The target is the ADF-H domain-containing protein from Cafeteria roenbergensis.

Target sequence: MAATGMTCTANEEISAAWDALKKSTTKLAAIRFGIETTKVGMKTTAEFKLIDTMERDDSKTNEENWNAMLETLKEDEGCFIVFDMRFEHSGRQMYRPLLVSWCPDSLKVTDRMMIGSNKDQVKRDLTGIQKSLHAAEKDELTYEAAKTATV

Starting binder sequence: ESEAELAEDLREFRANLLRDIGTPAGIRQYRHYYRLLKEDYRKRGPKATPRKREIMEEQIREMREDLERAQ

The two are predicted to dock like this:
Amino acid sequence: MAATGMTCTANEEISAAWDALKKSTTKLAAIRFGIETTKVGMKTTAEFKLIDTMERDDSKTNEENWNAMLETLKEDEGCFIVFDMRFEHSGRQMYRPLLVSWCPDSLKVTDRMMIGSNKDQVKRDLTGIQKSLHAAEKDELTYEAAKTATV
Amino acid sequence: ESEAELAEDLREFRANLLRDIGTPAGIRQYRHYYRLLKEDYRKRGPKATPRKREIMEEQIREMREDLERAQ
Repeated sequence: MAATGMTCTANEEISAAWDALKKSTTKLAAIRFGIETTKVGMKTTAEFKLIDTMERDDSKTNEENWNAMLETLKEDEGCFIVFDMRFEHSGRQMYRPLLVSWCPDSLKVTDRMMIGSNKDQVKRDLTGIQKSLHAAEKDELTYEAAKTATV
Repeated sequence: ESEAELAEDLREFRANLLRDIGTPAGIRQYRHYYRLLKEDYRKRGPKATPRKREIMEEQIREMREDLERAQ
């Protein structure tokens, strides 16, 4: 039903990806995971599942990698993304993972509620995450918005 | 999402939540989803067909009554 009772990091693939992204030497730009629901008869269960990861293209800027990630977002699929934000702020190089909850308006009502109800739990599960951004449209996910949310 | 799919999805969603409403944690979860549904309706209701609005309003009313009985 809601993905309650289990943390997103209880999923081994998500946990391993998060551990890899957290390293300062990580080759990952992003982790993407979602909630998969399964109906058996009248009972619905929900669990977190890794969707994919995106490797950082070192020939591109952090903004270009961010924009490449946006191109993968689907209007009929909600998800959570952890993006490795790397940018200069007030003269210092910032390295900070940003949690994005992608919840497009074209989703079914129940799918939108599932994303909304779990976003705070996901943030708590990813120990060390301090910042998050929730969006229903890609134009809410400009790189400037991401930097603002990260600071 | 068709009108029939919306009605069925919301009915099943409520039924699943009701299974736990006899506990304090279940009541908190139910109230949380009730608030989320109201917020979704506030944002998307004006754009929905009259029948979809009726379906969502019915669900909101039912969940409110469920919470009143459980508290």

All structures and binding changes here are computational predictions, not measurements.

Against the starting design, the variant with D9->A, L36->H and L37->E is predicted to lose heavily on binding. On the binder's first helix, D9 forms a salt bridge with target K108. On its second, L36 and L37 lie against target M113, with L36 also reaching S117. The variant cannot be placed reliably on the target. Losing the bridge and putting polar groups beside a greasy methionine may both hurt, and the starting design stays.

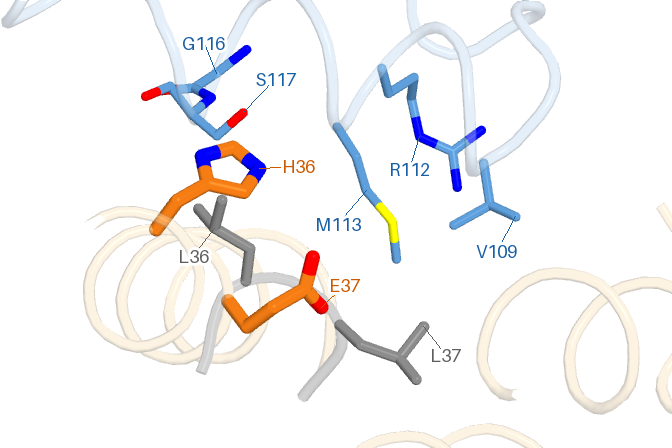
L36->H and L37->E near target M113 and S117, with old side chains in gray, new ones in orange and target residues in blue. Only one of the repeated predictions is pictured each time, with dashes for its possible hydrogen bonds; some don't hold up in repeat predictions, and the text doesn't count them.

Swap in E1->S, L10->T and Q29->Y, and the modelled binder ends up much weaker. E1, in the binder's opening loop, rests against target K108 and hydrogen-bonds to the V109 backbone, whereas binder L10 and Q29 only graze the surface. No dependable binding geometry emerges. Serine may be too short to stand in for E1, though the other replacements could also be responsible.

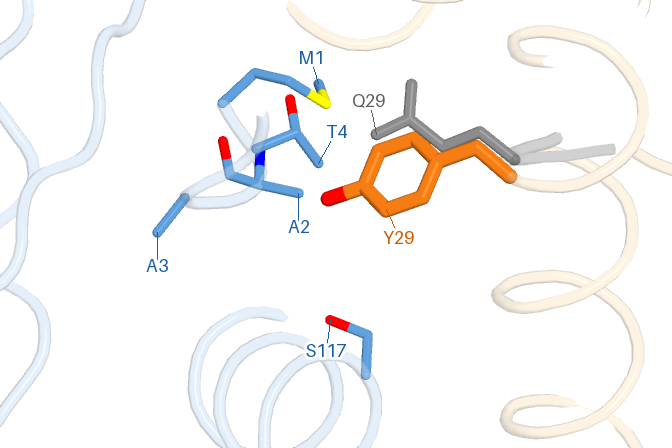
Q29->Y near target M1 and A2, with the variant overlaid on the earlier design's pose.

Here's the takeaway for R19->M: predicted binding improves. Arginine, on the first helix, hydrogen-bonds to the backbone of target M42. Methionine instead settles against target M42 and K43, and binder Y33 gains contact with target M114. A flexible nonpolar chain seems to suit the methionine and the hydrocarbon stem of the lysine. This becomes the best design so far.

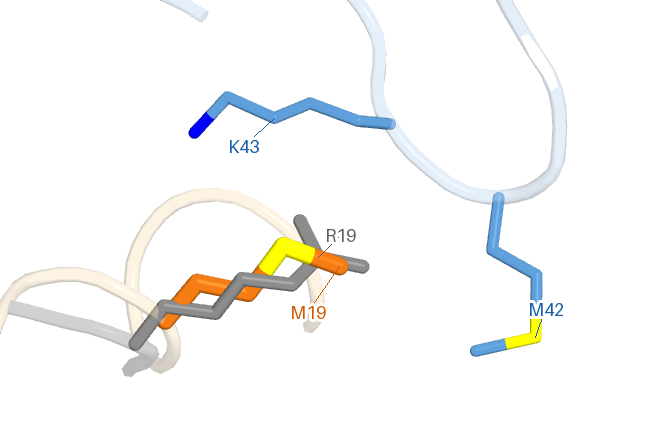
R19->M beside target M42 and K43.

Against the best design so far, L6->F with D9->E and H32->F is expected to lose by a wide margin. The phenylalanines keep the old partners, target V109 for position 6 and S117 for position 32. E9 still touches target K108 but trades the salt bridge for a hydrogen bond to T110. Binder F13 and Y33 lose target M114, and M56, on the third helix, loses target V109, suggesting a disturbed fit across the interface.

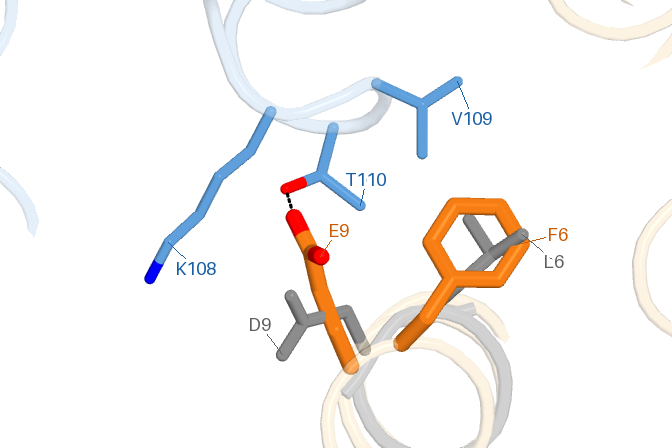
D9->E and L6->F beside target K108, V109 and T110.

With D9->A, Y33->Q and L37->I, the binder comes out weaker in the prediction. Alanine cannot bridge to target K108. Glutamine preserves the hydrogen bond to target S117 but gives up the ring's contacts, including M113 and M114, while I37 still meets target M113. The missing charge pair and the missing aromatic surface are both plausible causes, and the variant is dropped.

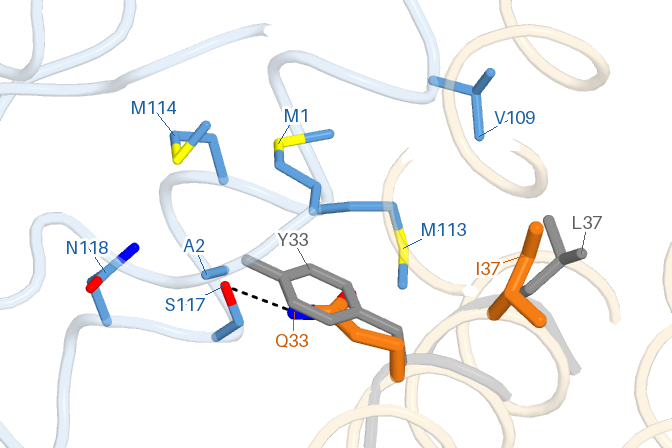
Y33->Q and L37->I near target M113, M114 and S117.

For E12->A, F13->L and L37->F, the takeaway is that computed binding deteriorates. Position 12 loses its salt bridge to target K39. F13, on the first helix, touches target M1, T110, M113 and M114, of which leucine keeps only M1. Although F37 adds contact with target V109, the bridge from binder D9 to target K108 also disappears. The losses appear to outweigh the gains.

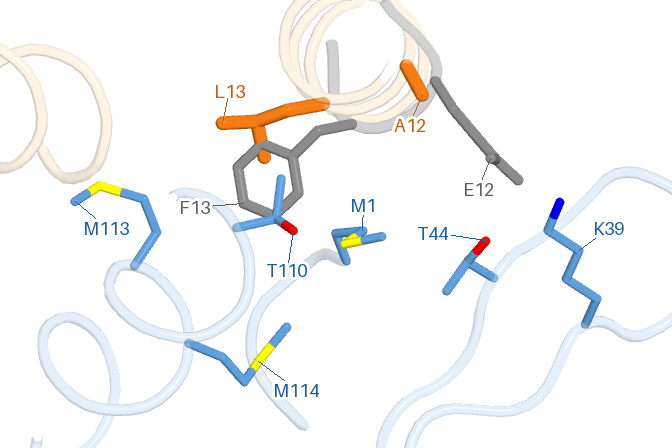
F13->L and E12->A near target M1, K39, M113 and M114.

Compared with the best design so far, N16->Q with L37->V and D40->L is predicted to lose badly. Binder N16 fits against target M1 and T44 and hydrogen-bonds to the latter's backbone. On the second helix, L37 covers target M113 and D40 pairs with target R112. The new complex is too uncertain to read, but leucine cannot form that salt bridge, which may be part of the cost.

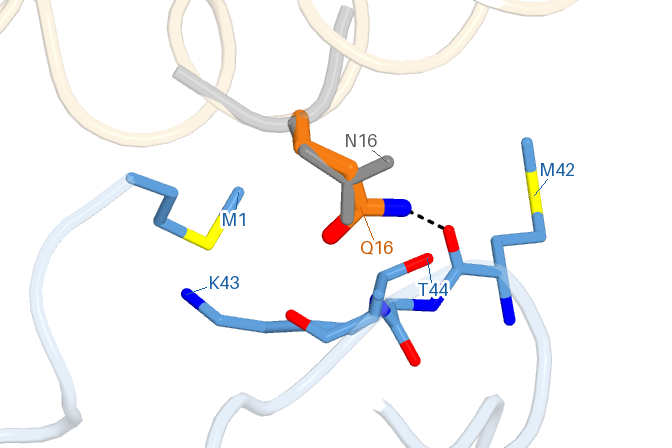
N16->Q near target M1, K43 and T44.

Bring in E12->D, H32->L and Y33->W, and the result is a stronger predicted binder. D12 keeps the bridge to target K39, and L32 stays against target S117. Tryptophan gives up tyrosine's hydrogen bond to that serine but remains on target M113 and M114. Binder L36 gains target G116, while F13 loses target M113. A broad indole ring may suit the methionines, though its effect is not isolated. All three replacements carry forward.

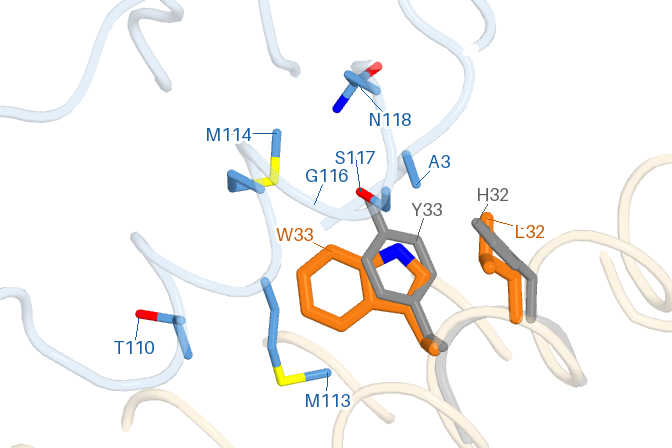
Y33->W and H32->L near target M113, M114 and S117.

The takeaway for R44->K is that modelled binding holds steady. Arginine, on the second helix, forms a salt bridge with target D105 but sits close to the positive target R112. Lysine touches both, losing the bridge and keeping the like-charge pairing. That bridge seems dispensable when the position stays positive. With nothing gained, R44 remains.

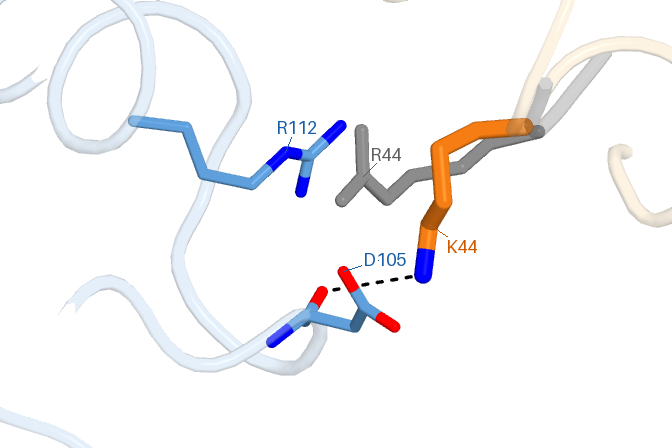
R44->K beside target D105 and R112.

Against the best design so far, E1->K with L6->H and F13->R suffers a large predicted loss. Beforehand, E1 lies by target K108, L6 against target V109, and F13 among target M1, T110 and M114. The variant finds no trustworthy placement. A positive charge near a lysine and polar groups on a largely nonpolar surface could each be to blame.

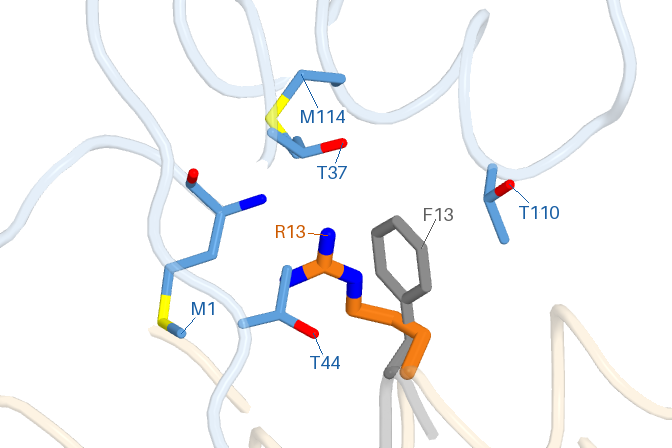
F13->R near target M1, T110 and M114.

Swap in D9->T, L17->M and R44->E, and the binder is expected to end up far weaker. T9 touches target T110 instead of bridging to K108, and M17 has no lasting partner. E44 puts a negative charge beside target D105, and binder D12 loses its bridge to target K39. Since lysine is tolerated at position 44, repulsion is a likelier problem there than the missing bridge, though the first helix's losses may matter as much.

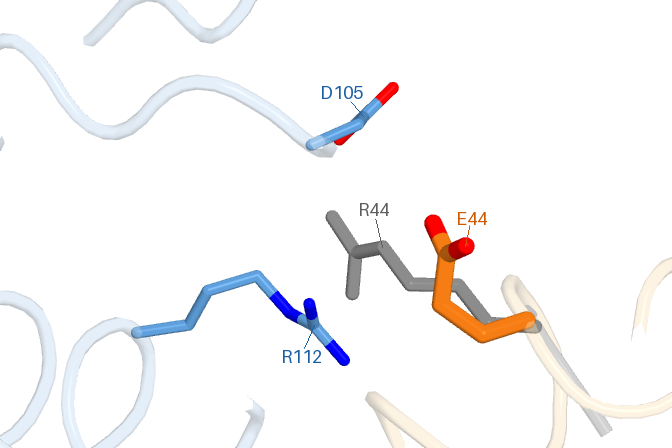
R44->E beside target D105 and R112.

Here's the takeaway for D9->T, F13->W and N16->S: predicted binding declines. Tryptophan keeps target T110 and M114 but exchanges M1 for T37 and T44. Serine retains the hydrogen bond to the target T44 backbone and likewise lets go of M1. Threonine again removes the bridge to target K108. That loss or the uncovering of target M1 could explain the result.

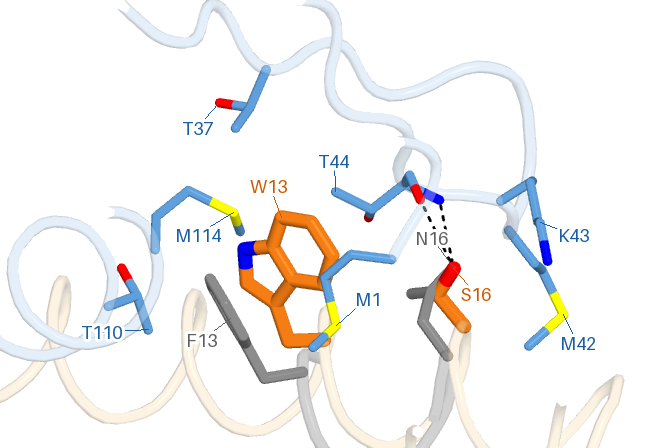
F13->W and N16->S near target M1, T37, T44 and M114.

Set against the best design so far, F13->L with L36->K and E65->R is predicted to win on binding. L13 nestles against target M1 and M113. K36 keeps the contacts with target G116 and S117 and adds a hydrogen bond to the G116 backbone, despite the nearby positive K119. Position 65, on the third helix, has no stable target contact before or after. The new bond may help, but the credit cannot be divided. All three are kept, including F13->L, which earlier belonged to a losing combination.

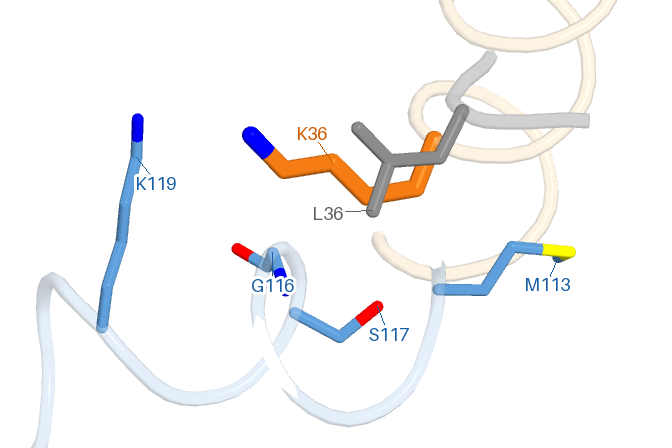
L36->K near target G116, S117 and K119.

Introduce D20->V, and the modelled binder performs about like the best design so far. Neither side chain at this first-helix position holds a contact with the target, which probably explains the tie. Binder N16 gains a hydrogen bond to the target M42 backbone without evident benefit, and D20 stays.

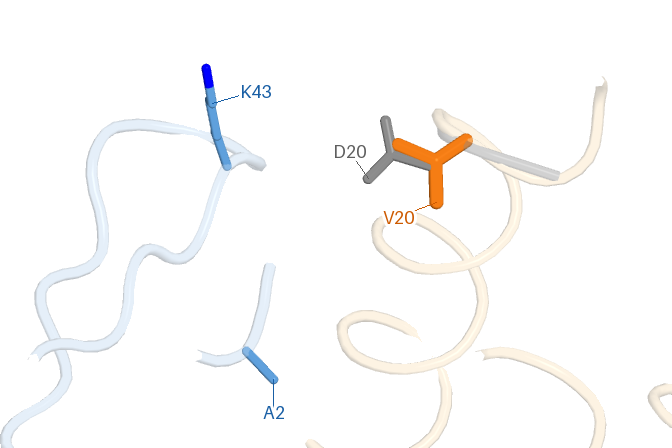
D20->V with target A2 and K43.

For D40->E, the takeaway is that computed binding is essentially unchanged. The longer acid keeps the salt bridge with target R112 and also leans on V109 and M113. Binder R44 gains a hydrogen bond to the target D105 backbone, but binder M56 loses target V109. These shifts may cancel, and D40 is retained.

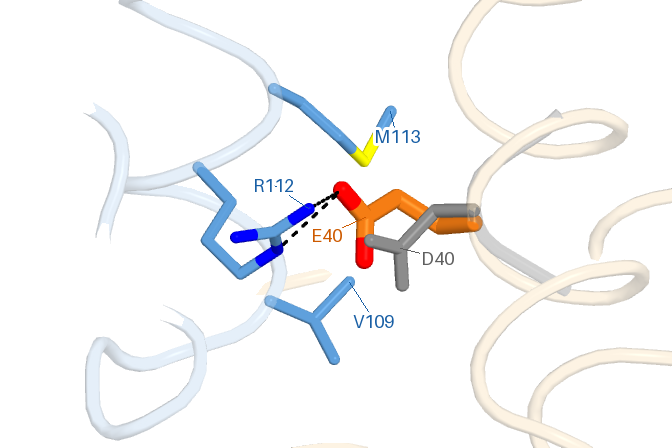
D40->E beside target V109, R112 and M113.

Against the best design so far, E1->V is predicted to lose heavily. Valine only brushes target S106, L107 and K108, and the hydrogen bond to the V109 backbone is gone. Binder D9 gains hydrogen bonding to target T110, but L32 and W33 slip off target S117, and M56 off target V109. Such distant effects from a lone replacement suggest that glutamate helps seat the whole binder.

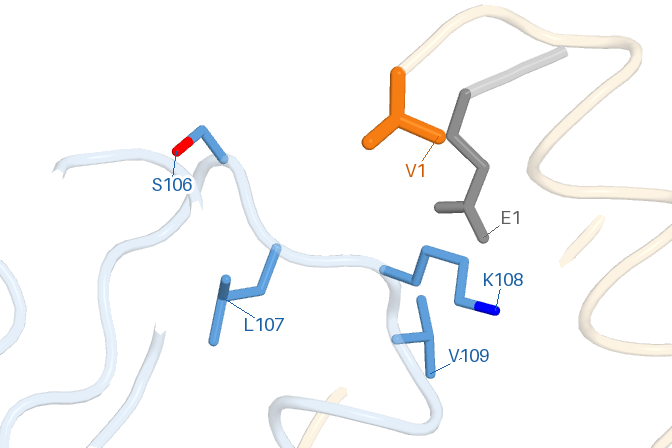
E1->V near target S106, L107, K108 and V109.

Swap in E1->D, N16->H and M19->F, and the predicted binder ends up much weaker. Aspartate keeps the charge and the contact with target K108, but misses the V109 backbone, perhaps because it is shorter. Histidine preserves asparagine's contacts, while phenylalanine loses methionine's hold on target M42 and K43. Positions 1 and 19 are therefore the likelier causes, and none of these replacements is kept.

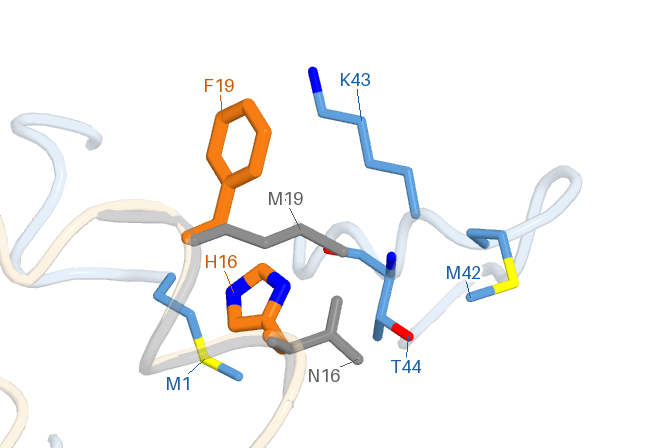
N16->H and M19->F near target M1, M42, K43 and T44.

The best design overall carries E12->D, F13->L, R19->M, H32->L, Y33->W, L36->K and E65->R. It is predicted to bind far better than the starting design, and its interface is modelled with confidence.

Final binder sequence: ESEAELAEDLRDLRANLLMDIGTPAGIRQYRLWYRKLKEDYRKRGPKATPRKREIMEEQIREMRRDLERAQ

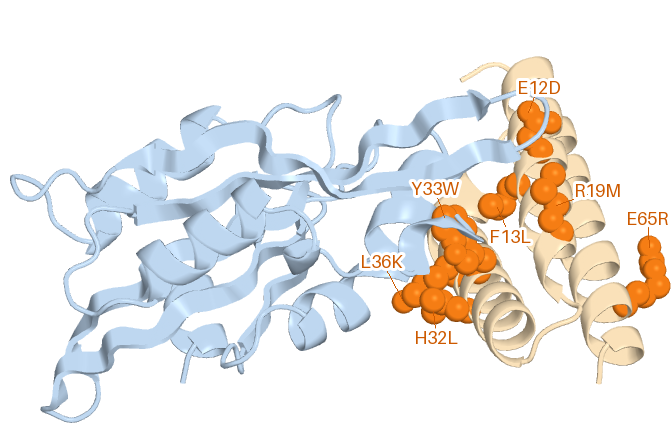
The final complex, with the target in pale blue, the binder in pale orange and side chains that differ from the start as orange spheres.

For this target, the predictions favor a nonpolar center ringed by polar anchors. Binder L13, W33 and L37 together cover target M1, M113 and M114, while L6 and M56 meet target V109 and L32 rests on target S117. Methionine at binder position 19, against target M42 and K43, is the only gain shown by a replacement on its own.

Around that center, the predictions favor glutamate at position 1 to reach the target V109 backbone, with N16 and K36 bonding to the backbones of target T44 and G116. Acids at positions 9, 12 and 40 pair with target K108, K39 and R112, respectively. Either acid makes the bridge at 12 and 40, whereas only aspartate does so at 9. Position 44 accepts arginine or lysine beside target D105.

The clearest thing to avoid is replacing E1. Removing those acids, putting charges at positions 13 or 37, and placing an acid at 44 also accompany predicted losses, although only in combination with other replacements.